# Designing a minibinder against a RelE/ParE family toxin

The target is a bacterial type II toxin-antitoxin system RelE/ParE family toxin.

Target sequence: MAYRVDISIPALADAEDAYFWVKHHSPTTAGDWYEGLLSAINSLENSPLRCPLAPENADVTLEVRQLLYGKRQQQYRVLFGIEYDDEAGEQIVRVYRIWHSARRKATAEDIKEGHVKQGP

Starting binder: MTIEEIVEELARTSRGNRLMLEALLTLYREGEVEAAARVLEQIRRNPYFDAELVEKLRAEFDAWAARERQ

This is the structural model for those sequences.
Amino acid sequence: MAYRVDISIPALADAEDAYFWVKHHSPTTAGDWYEGLLSAINSLENSPLRCPLAPENADVTLEVRQLLYGKRQQQYRVLFGIEYDDEAGEQIVRVYRIWHSARRKATAEDIKEGHVKQGP
Amino acid sequence: MTIEEIVEELARTSRGNRLMLEALLTLYREGEVEAAARVLEQIRRNPYFDAELVEKLRAEFDAWAARERQ
Repeated sequence: MAYRVDISIPALADAEDAYFWVKHHSPTTAGDWYEGLLSAINSLENSPLRCPLAPENADVTLEVRQLLYGKRQQQYRVLFGIEYDDEAGEQIVRVYRIWHSARRKATAEDIKEGHVKQGP
Repeated sequence: MTIEEIVEELARTSRGNRLMLEALLTLYREGEVEAAARVLEQIRRNPYFDAELVEKLRAEFDAWAARERQ
């Protein structure tokens, strides 16, 4: 069964930061890198439970999973959860944050920012 | 309708994911023609966006992209 995949506004900002960082260091490949990121996120429409729980789960009440994207110095963690959207009457995948793999572990507050209902 | 106007209308009327709309608009404004085109293709695949508005967006985007490549 396919899930609708929503990307939160904080995750959008994270993605923009990642795009500019990659473009600054690798200007000719940043477009393909960004496309690959979106494709990886869209793949969560199928079998999102294949992704392991994120380390953040020890400190938050939400079930947070992670999808790794990228290589070496350009590796990012897509932090997401599966939520029931009452208005749509369906479960959805919501992307909370998109953080570089070397960055500190997200706190409950960082995840909560990505949990804010984005609509419909 | 301009690309920006169509994107705003999609954001107001569709239950689709706004991240892709915002990413498209940013890439458009930065002149990233190929990256913007790839985002538009993801938008076209999303069933929660109004298909008629998405097709209008594609038409305006293609016209813009052609001008950028001259």

Every structure and outcome here comes from computational prediction, not from measurement.

## Design 1

Does changing the binder's Asp50 to Asn weaken predicted binding? No, it looks unaffected. The edit removes a negative charge from a loop, but neither version has a reliable placement on the target. The starting binder remains the running best.

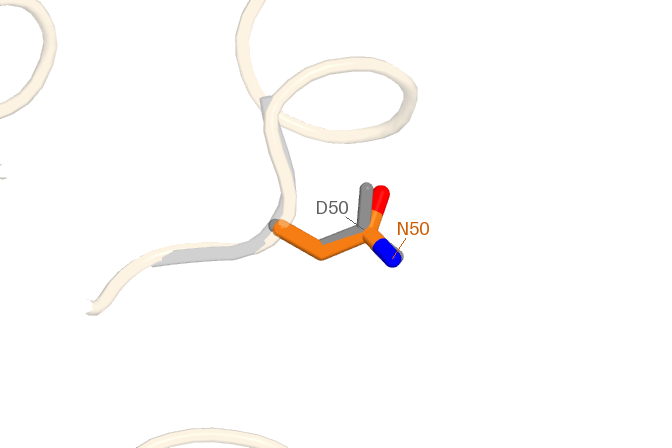
Asp50 to Asn, with the old binder laid onto the new pose, old side chain gray and new orange; target residues, blue in close-ups, are too distant to appear. Each close-up shows one of several predicted models, with close polar atoms joined by dashes; the discussion ignores those that don't recur across predictions.

## Design 2

How is predicted binding affected by Leu19 to Val with Glu22 to Ala? It isn't, really. Both edits shorten side chains in helix 2, and the binder's position stays uncertain. Neither is kept.

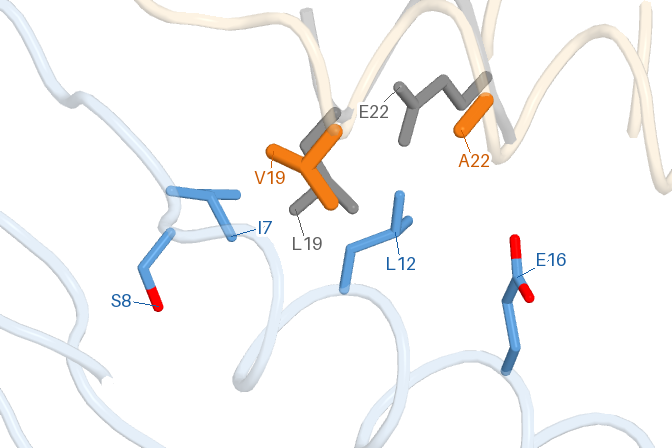
Leu19 to Val and Glu22 to Ala, with target Ile7, Ser8, Leu12 and Glu16.

## Design 3

Would a variant with Arg15 to Phe, Glu30 to Leu and Tyr48 to Trp bind less well than the running best? No, about as well, by prediction. Phe15 grazes target Arg4, Leu30 in helix 2 meets target Tyr19 and Phe20, and Trp48, in a loop, finds no lasting partner. These contacts bring no advantage, and the edits are dropped.

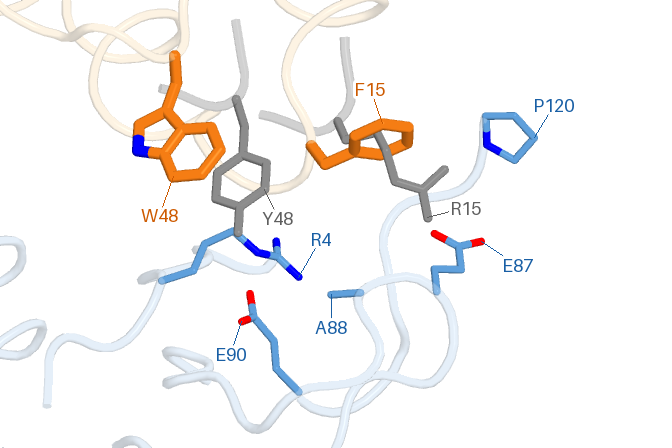
Arg15 to Phe and Tyr48 to Trp, with target Arg4, Glu87, Ala88, Glu90 and Pro120.

## Design 4

Would Glu22 to Asp hurt how this binder sticks to the target? No, it is predicted to have no real effect. The side chain shortens but keeps its charge, and still no dependable pose emerges. Glu22 stays.

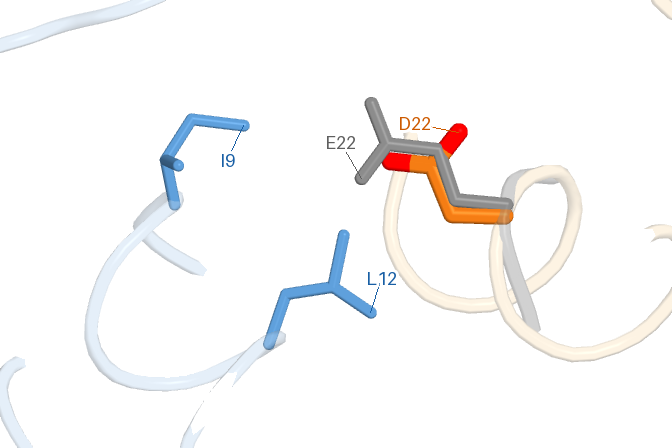
Glu22 to Asp, with target Ile9 and Leu12.

## Design 5

Does Ala35 to Leu weaken predicted binding? No, it strengthens it greatly. The binder now settles into a defined pose, with Leu35 in helix 3 resting against target Gly31 and Asp32. Glycine has no side chain, so leucine plausibly fills a shallow space on the target helix that alanine cannot reach across. This becomes the running best.

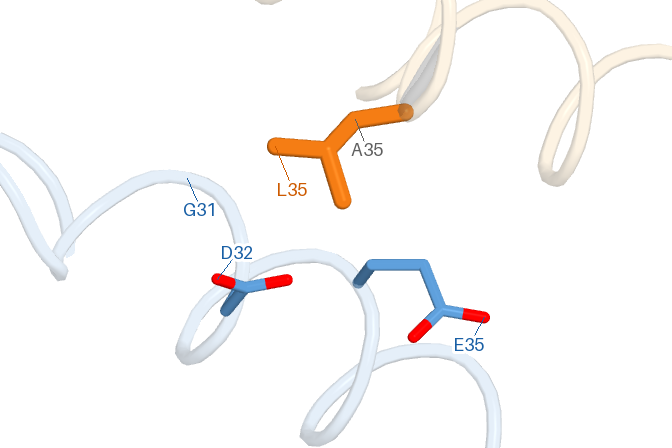
Ala35 to Leu, with the old binder laid onto the new pose, beside target Gly31, Asp32 and Glu35.

## Design 6

How is predicted binding affected by Arg12 to Gln, Asn17 to Val and Gln42 to Tyr? Very negatively. The defined pose disappears. Arg12 had no regular partner, but the binder's loop residue Asn17 hydrogen-bonded to target Asn42, and its helix 3 residue Gln42 to target Ser39 and Asn42. Losing those amides may be the cost, though no edit is tested alone. All are dropped.

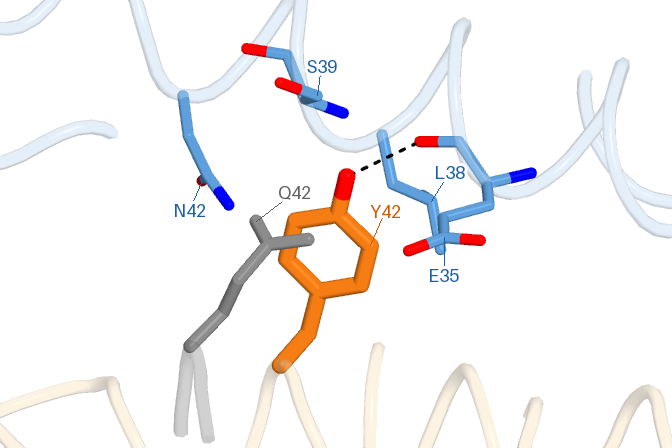
Gln42 to Tyr, with target Glu35, Leu38, Ser39 and Asn42.

## Design 7

Would a variant with Ala11 to Glu and Leu19 to Val bind less well than the running best? Yes, far less well, by prediction. Position 11, in helix 1, stays clear of the target. Leu19 sat among target Ile7, Leu12, Ala15, Tyr34 and Leu38, whereas Val19 meets target Val5, Ile7 and Ile41 in a shifted pose. Valine may be too short for this hydrophobic pocket, a shortcoming that could go unseen in design 2, which had no settled pose. Neither edit is kept.

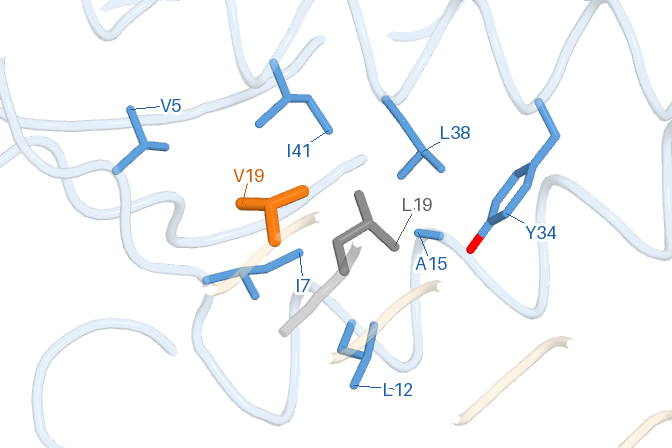
Leu19 to Val, with target Val5, Ile7, Leu12, Ala15, Tyr34, Leu38 and Ile41.

## Design 8

Would Leu35 to Tyr hurt how this binder sticks? Yes, it is predicted to hurt. Tyrosine still lies against target Gly31 and Asp32, while contacts elsewhere are both gained and lost, so the cause is unclear. Perhaps the site suits something larger than alanine but smaller than an aromatic ring. Leu35 stays.

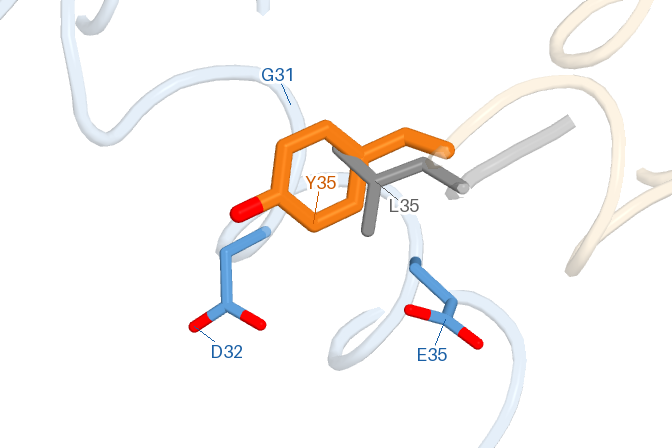
Leu35 to Tyr, with target Gly31, Asp32 and Glu35.

## Design 9

Do Arg15 to His, Met20 to Tyr and Gln42 to Val weaken predicted binding? Yes, sharply. Arg15, in a loop, made a salt bridge with target Glu90 and a backbone hydrogen bond to target Arg4; histidine only brushes Arg4. Tyr20 hydrogen-bonds to the backbone of target Leu38, which Met20 packed against, but Val42 loses the glutamine's contacts. The polar losses probably outweigh the new bond. All three edits are discarded.

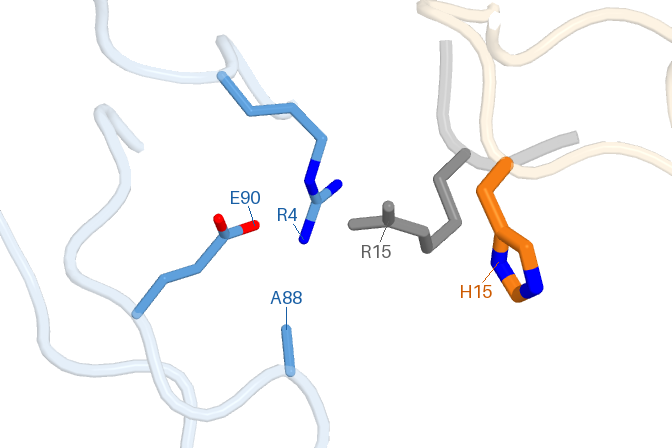
Arg15 to His, with target Arg4, Ala88 and Glu90.

## Design 10

How is predicted binding affected by Arg18 to Leu with Tyr48 to Leu? Negatively. Arg18, in helix 2, packed against target Leu12, while leucine only skims target Ile7 and Leu12. Leu48 keeps the tyrosine's contact with target Arg4, but binder Arg15 loses its hydrogen bond there. Either edit could be responsible, and neither is kept.

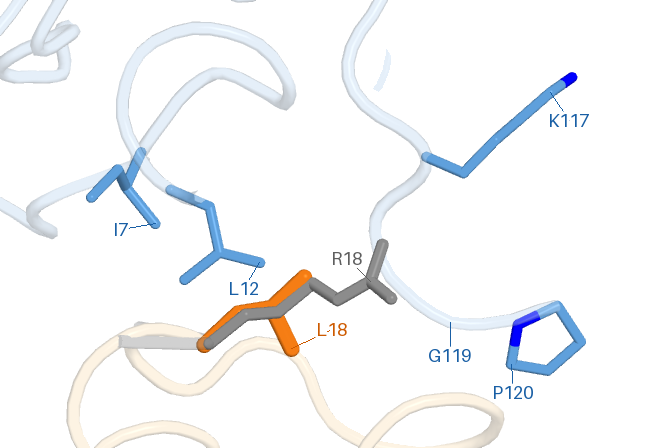
Arg18 to Leu, with target Ile7, Leu12, Lys117, Gly119 and Pro120.

## Design 11

Would the Met20 to Trp variant bind less well than the running best? Yes, it is expected to. Tryptophan, in helix 2, keeps the contact with target Leu38 and reaches target Asn42. Despite gains elsewhere, hydrogen bonds from binder Asn17 to target Asn42 and from binder Gln42 to target Ser39 disappear. The double ring may be too bulky here. Met20 stays.

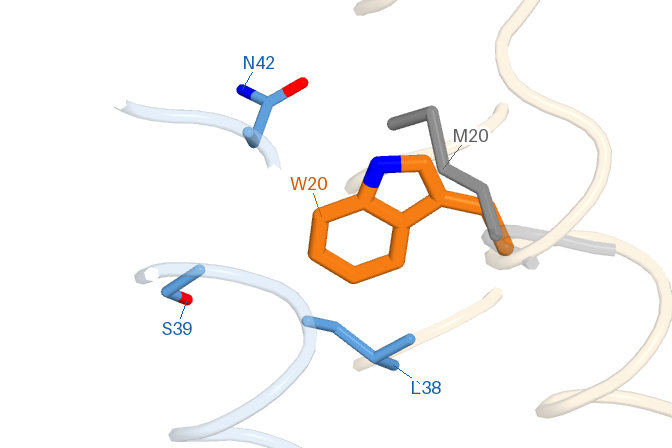
Met20 to Trp, with target Leu38, Ser39 and Asn42.

## Design 12

Would Arg12 to Lys hurt how this binder sticks? No, the prediction shows no real effect. This helix 1 position keeps its positive charge and goes from no lasting contact to a faint touch on target Pro120, so it appears peripheral. The running best is unchanged.

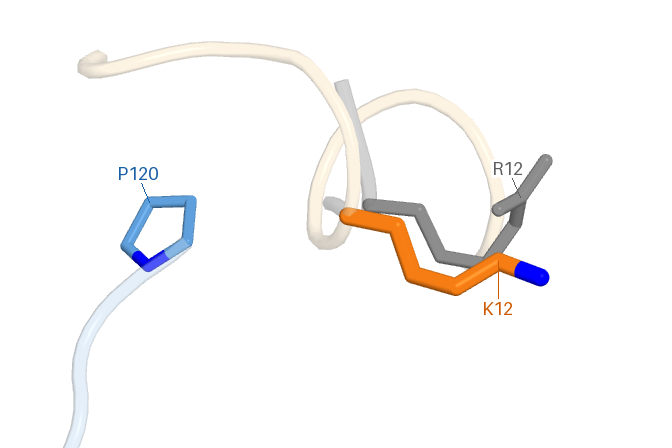
Arg12 to Lys, with target Pro120.

## Design 13

Do Met20 to Phe, Thr26 to Leu and Val39 to Leu weaken predicted binding? No, they strengthen it. Binder Phe20 adds target Asn42 to the methionine's contact with target Leu38. Leu26, in helix 2, keeps the threonine's partners, target Tyr19 and Tyr34, and also reaches target Glu16 and Phe20. Position 39, in helix 3, still meets target Leu38.

Broader hydrophobic packing may explain the gain, though no edit earns sole credit. The hydrogen bonds lost with Trp20 vanish here too, so their loss alone need not be harmful. This is the new running best.

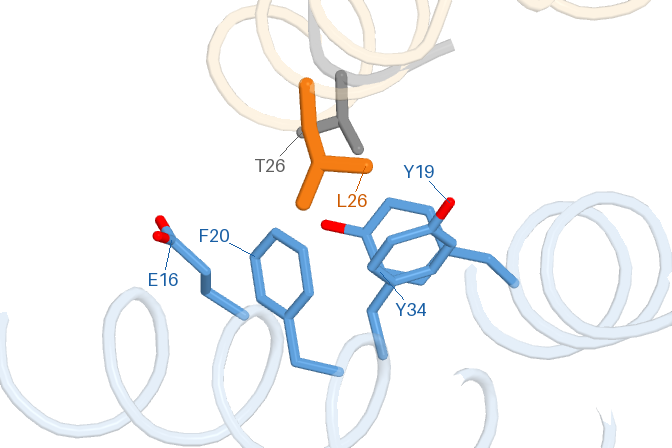
Thr26 to Leu, with target Glu16, Tyr19, Phe20 and Tyr34.

## Design 14

How is predicted binding affected by Ala23 to Val with Leu39 to Val? Positively. Val23, in helix 2, presents more hydrophobic surface to the alanine's partners, target Tyr34 and Leu38. Val39, the original residue, touches target Glu35 as well as Leu38. Binder Leu27 also reaches target Gly31, and binder Gln42 hydrogen-bonds to target Glu35. Together the edits may seat the helices more snugly, and both pass into the running best.

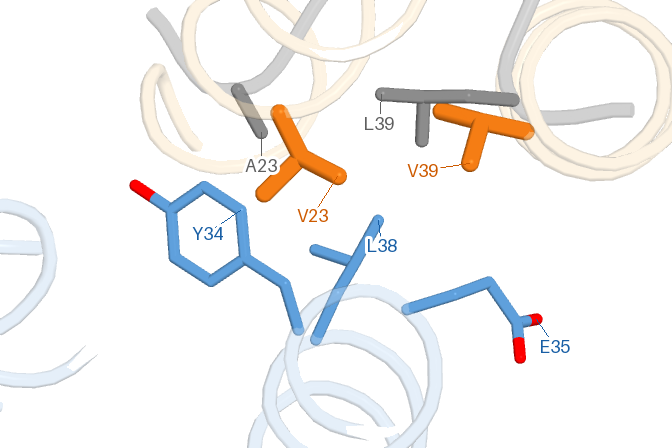
Ala23 to Val and Leu39 to Val, with target Tyr34, Glu35 and Leu38.

## Design 15

Would a variant with Leu19 to Ile and Glu30 to Leu bind less well than the running best? Yes, far less well, by prediction. Ile19 keeps target Ile7 but loses target Leu12 and Leu38, and Leu30 gives up the glutamate's salt bridge with target Lys23. The pose shifts, taking binder Arg15 away from target Arg4. Like valine, isoleucine branches near the backbone and may fit the pocket poorly, though the lost charge could matter too. Both edits are dropped.

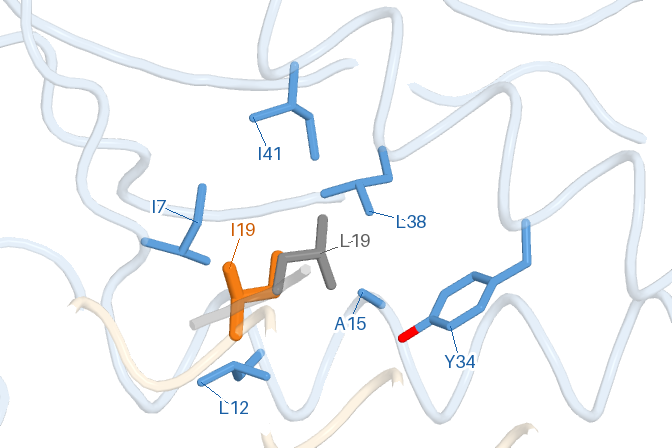
Leu19 to Ile, with target Ile7, Leu12, Ala15, Tyr34, Leu38 and Ile41.

## Design 16

Would Phe20 to Met with Leu35 to Ala hurt how this binder sticks? Yes, it is predicted to hurt badly. Binder Phe20 covered target Leu38 and Asn42, and Leu35 covered target Gly31 and Asp32; without them, no reliable pose remains. Design 5 held its pose with Met20, which points to losing Leu35 as the likelier cause. Neither reversion is kept.

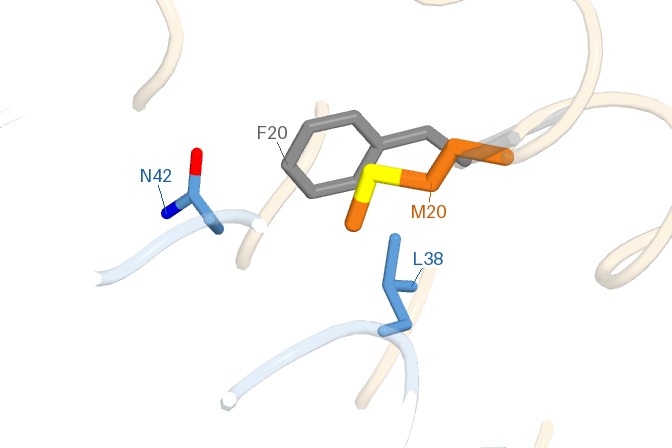
Phe20 to Met, with the variant laid onto the earlier design's pose, beside target Leu38 and Asn42.

## Design 17

Does Glu22 to Ile weaken predicted binding? Yes, it does. Glu22, in helix 2, packed against target Leu12 and sat near the like charge of target Glu16. Isoleucine touches both and removes that apparent repulsion, while binder Asn17 loses contact with target Val5. The local contacts do not explain the decline. Glu22 stays.

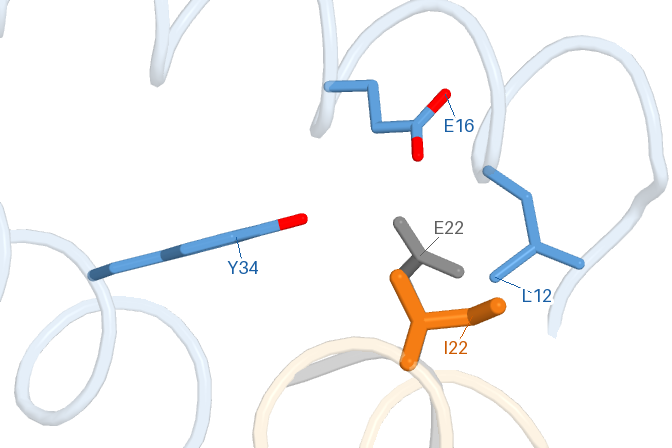
Glu22 to Ile, with target Leu12, Glu16 and Tyr34.

## What the target wants

The best overall is design 14, predicted to bind far better than the start. It carries Met20 to Phe, Ala23 to Val, Thr26 to Leu and Ala35 to Leu.

Final binder: MTIEEIVEELARTSRGNRLFLEVLLLLYREGEVELAARVLEQIRRNPYFDAELVEKLRAEFDAWAARERQ

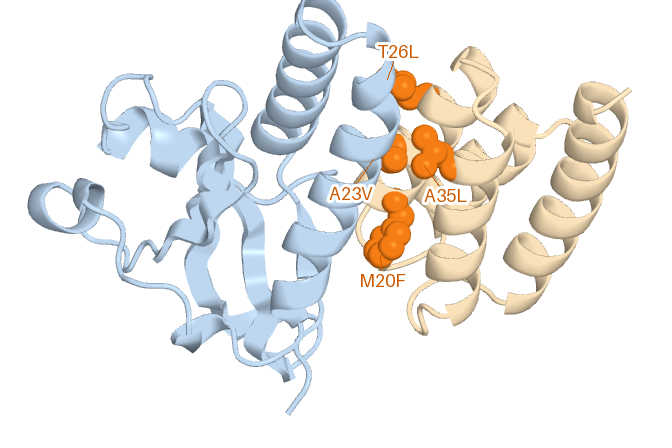
The final complex, with the target pale blue, the binder pale orange and side chains that differ from the start as orange spheres.

The predictions favor a hydrophobic face on binder helices 2 and 3. The clearest preference is leucine at position 35, over target Gly31 and Asp32. Binder Leu19 fills the pocket of target Ile7, Leu12 and Leu38. Binder Phe20, Val23 and Val39 gather around target Leu38, while binder Leu26 lies against target Tyr19 and Tyr34.

Around this face, the predictions favor keeping polar side chains. Binder Arg15 pairs with target Glu90, binder Glu30 with target Lys23, and binder Arg38 with target Asp32 and Glu35. Binder Gln42 hydrogen-bonds to target Glu35. None is tested alone, so their individual worth is uncertain.

The predictions disfavor alanine or tyrosine at binder position 35, tryptophan at 20 and isoleucine at 22. Valine or isoleucine at 19 also looks risky, though each came with another edit. Hydrophobic side chains appear to help only where their size and shape fit.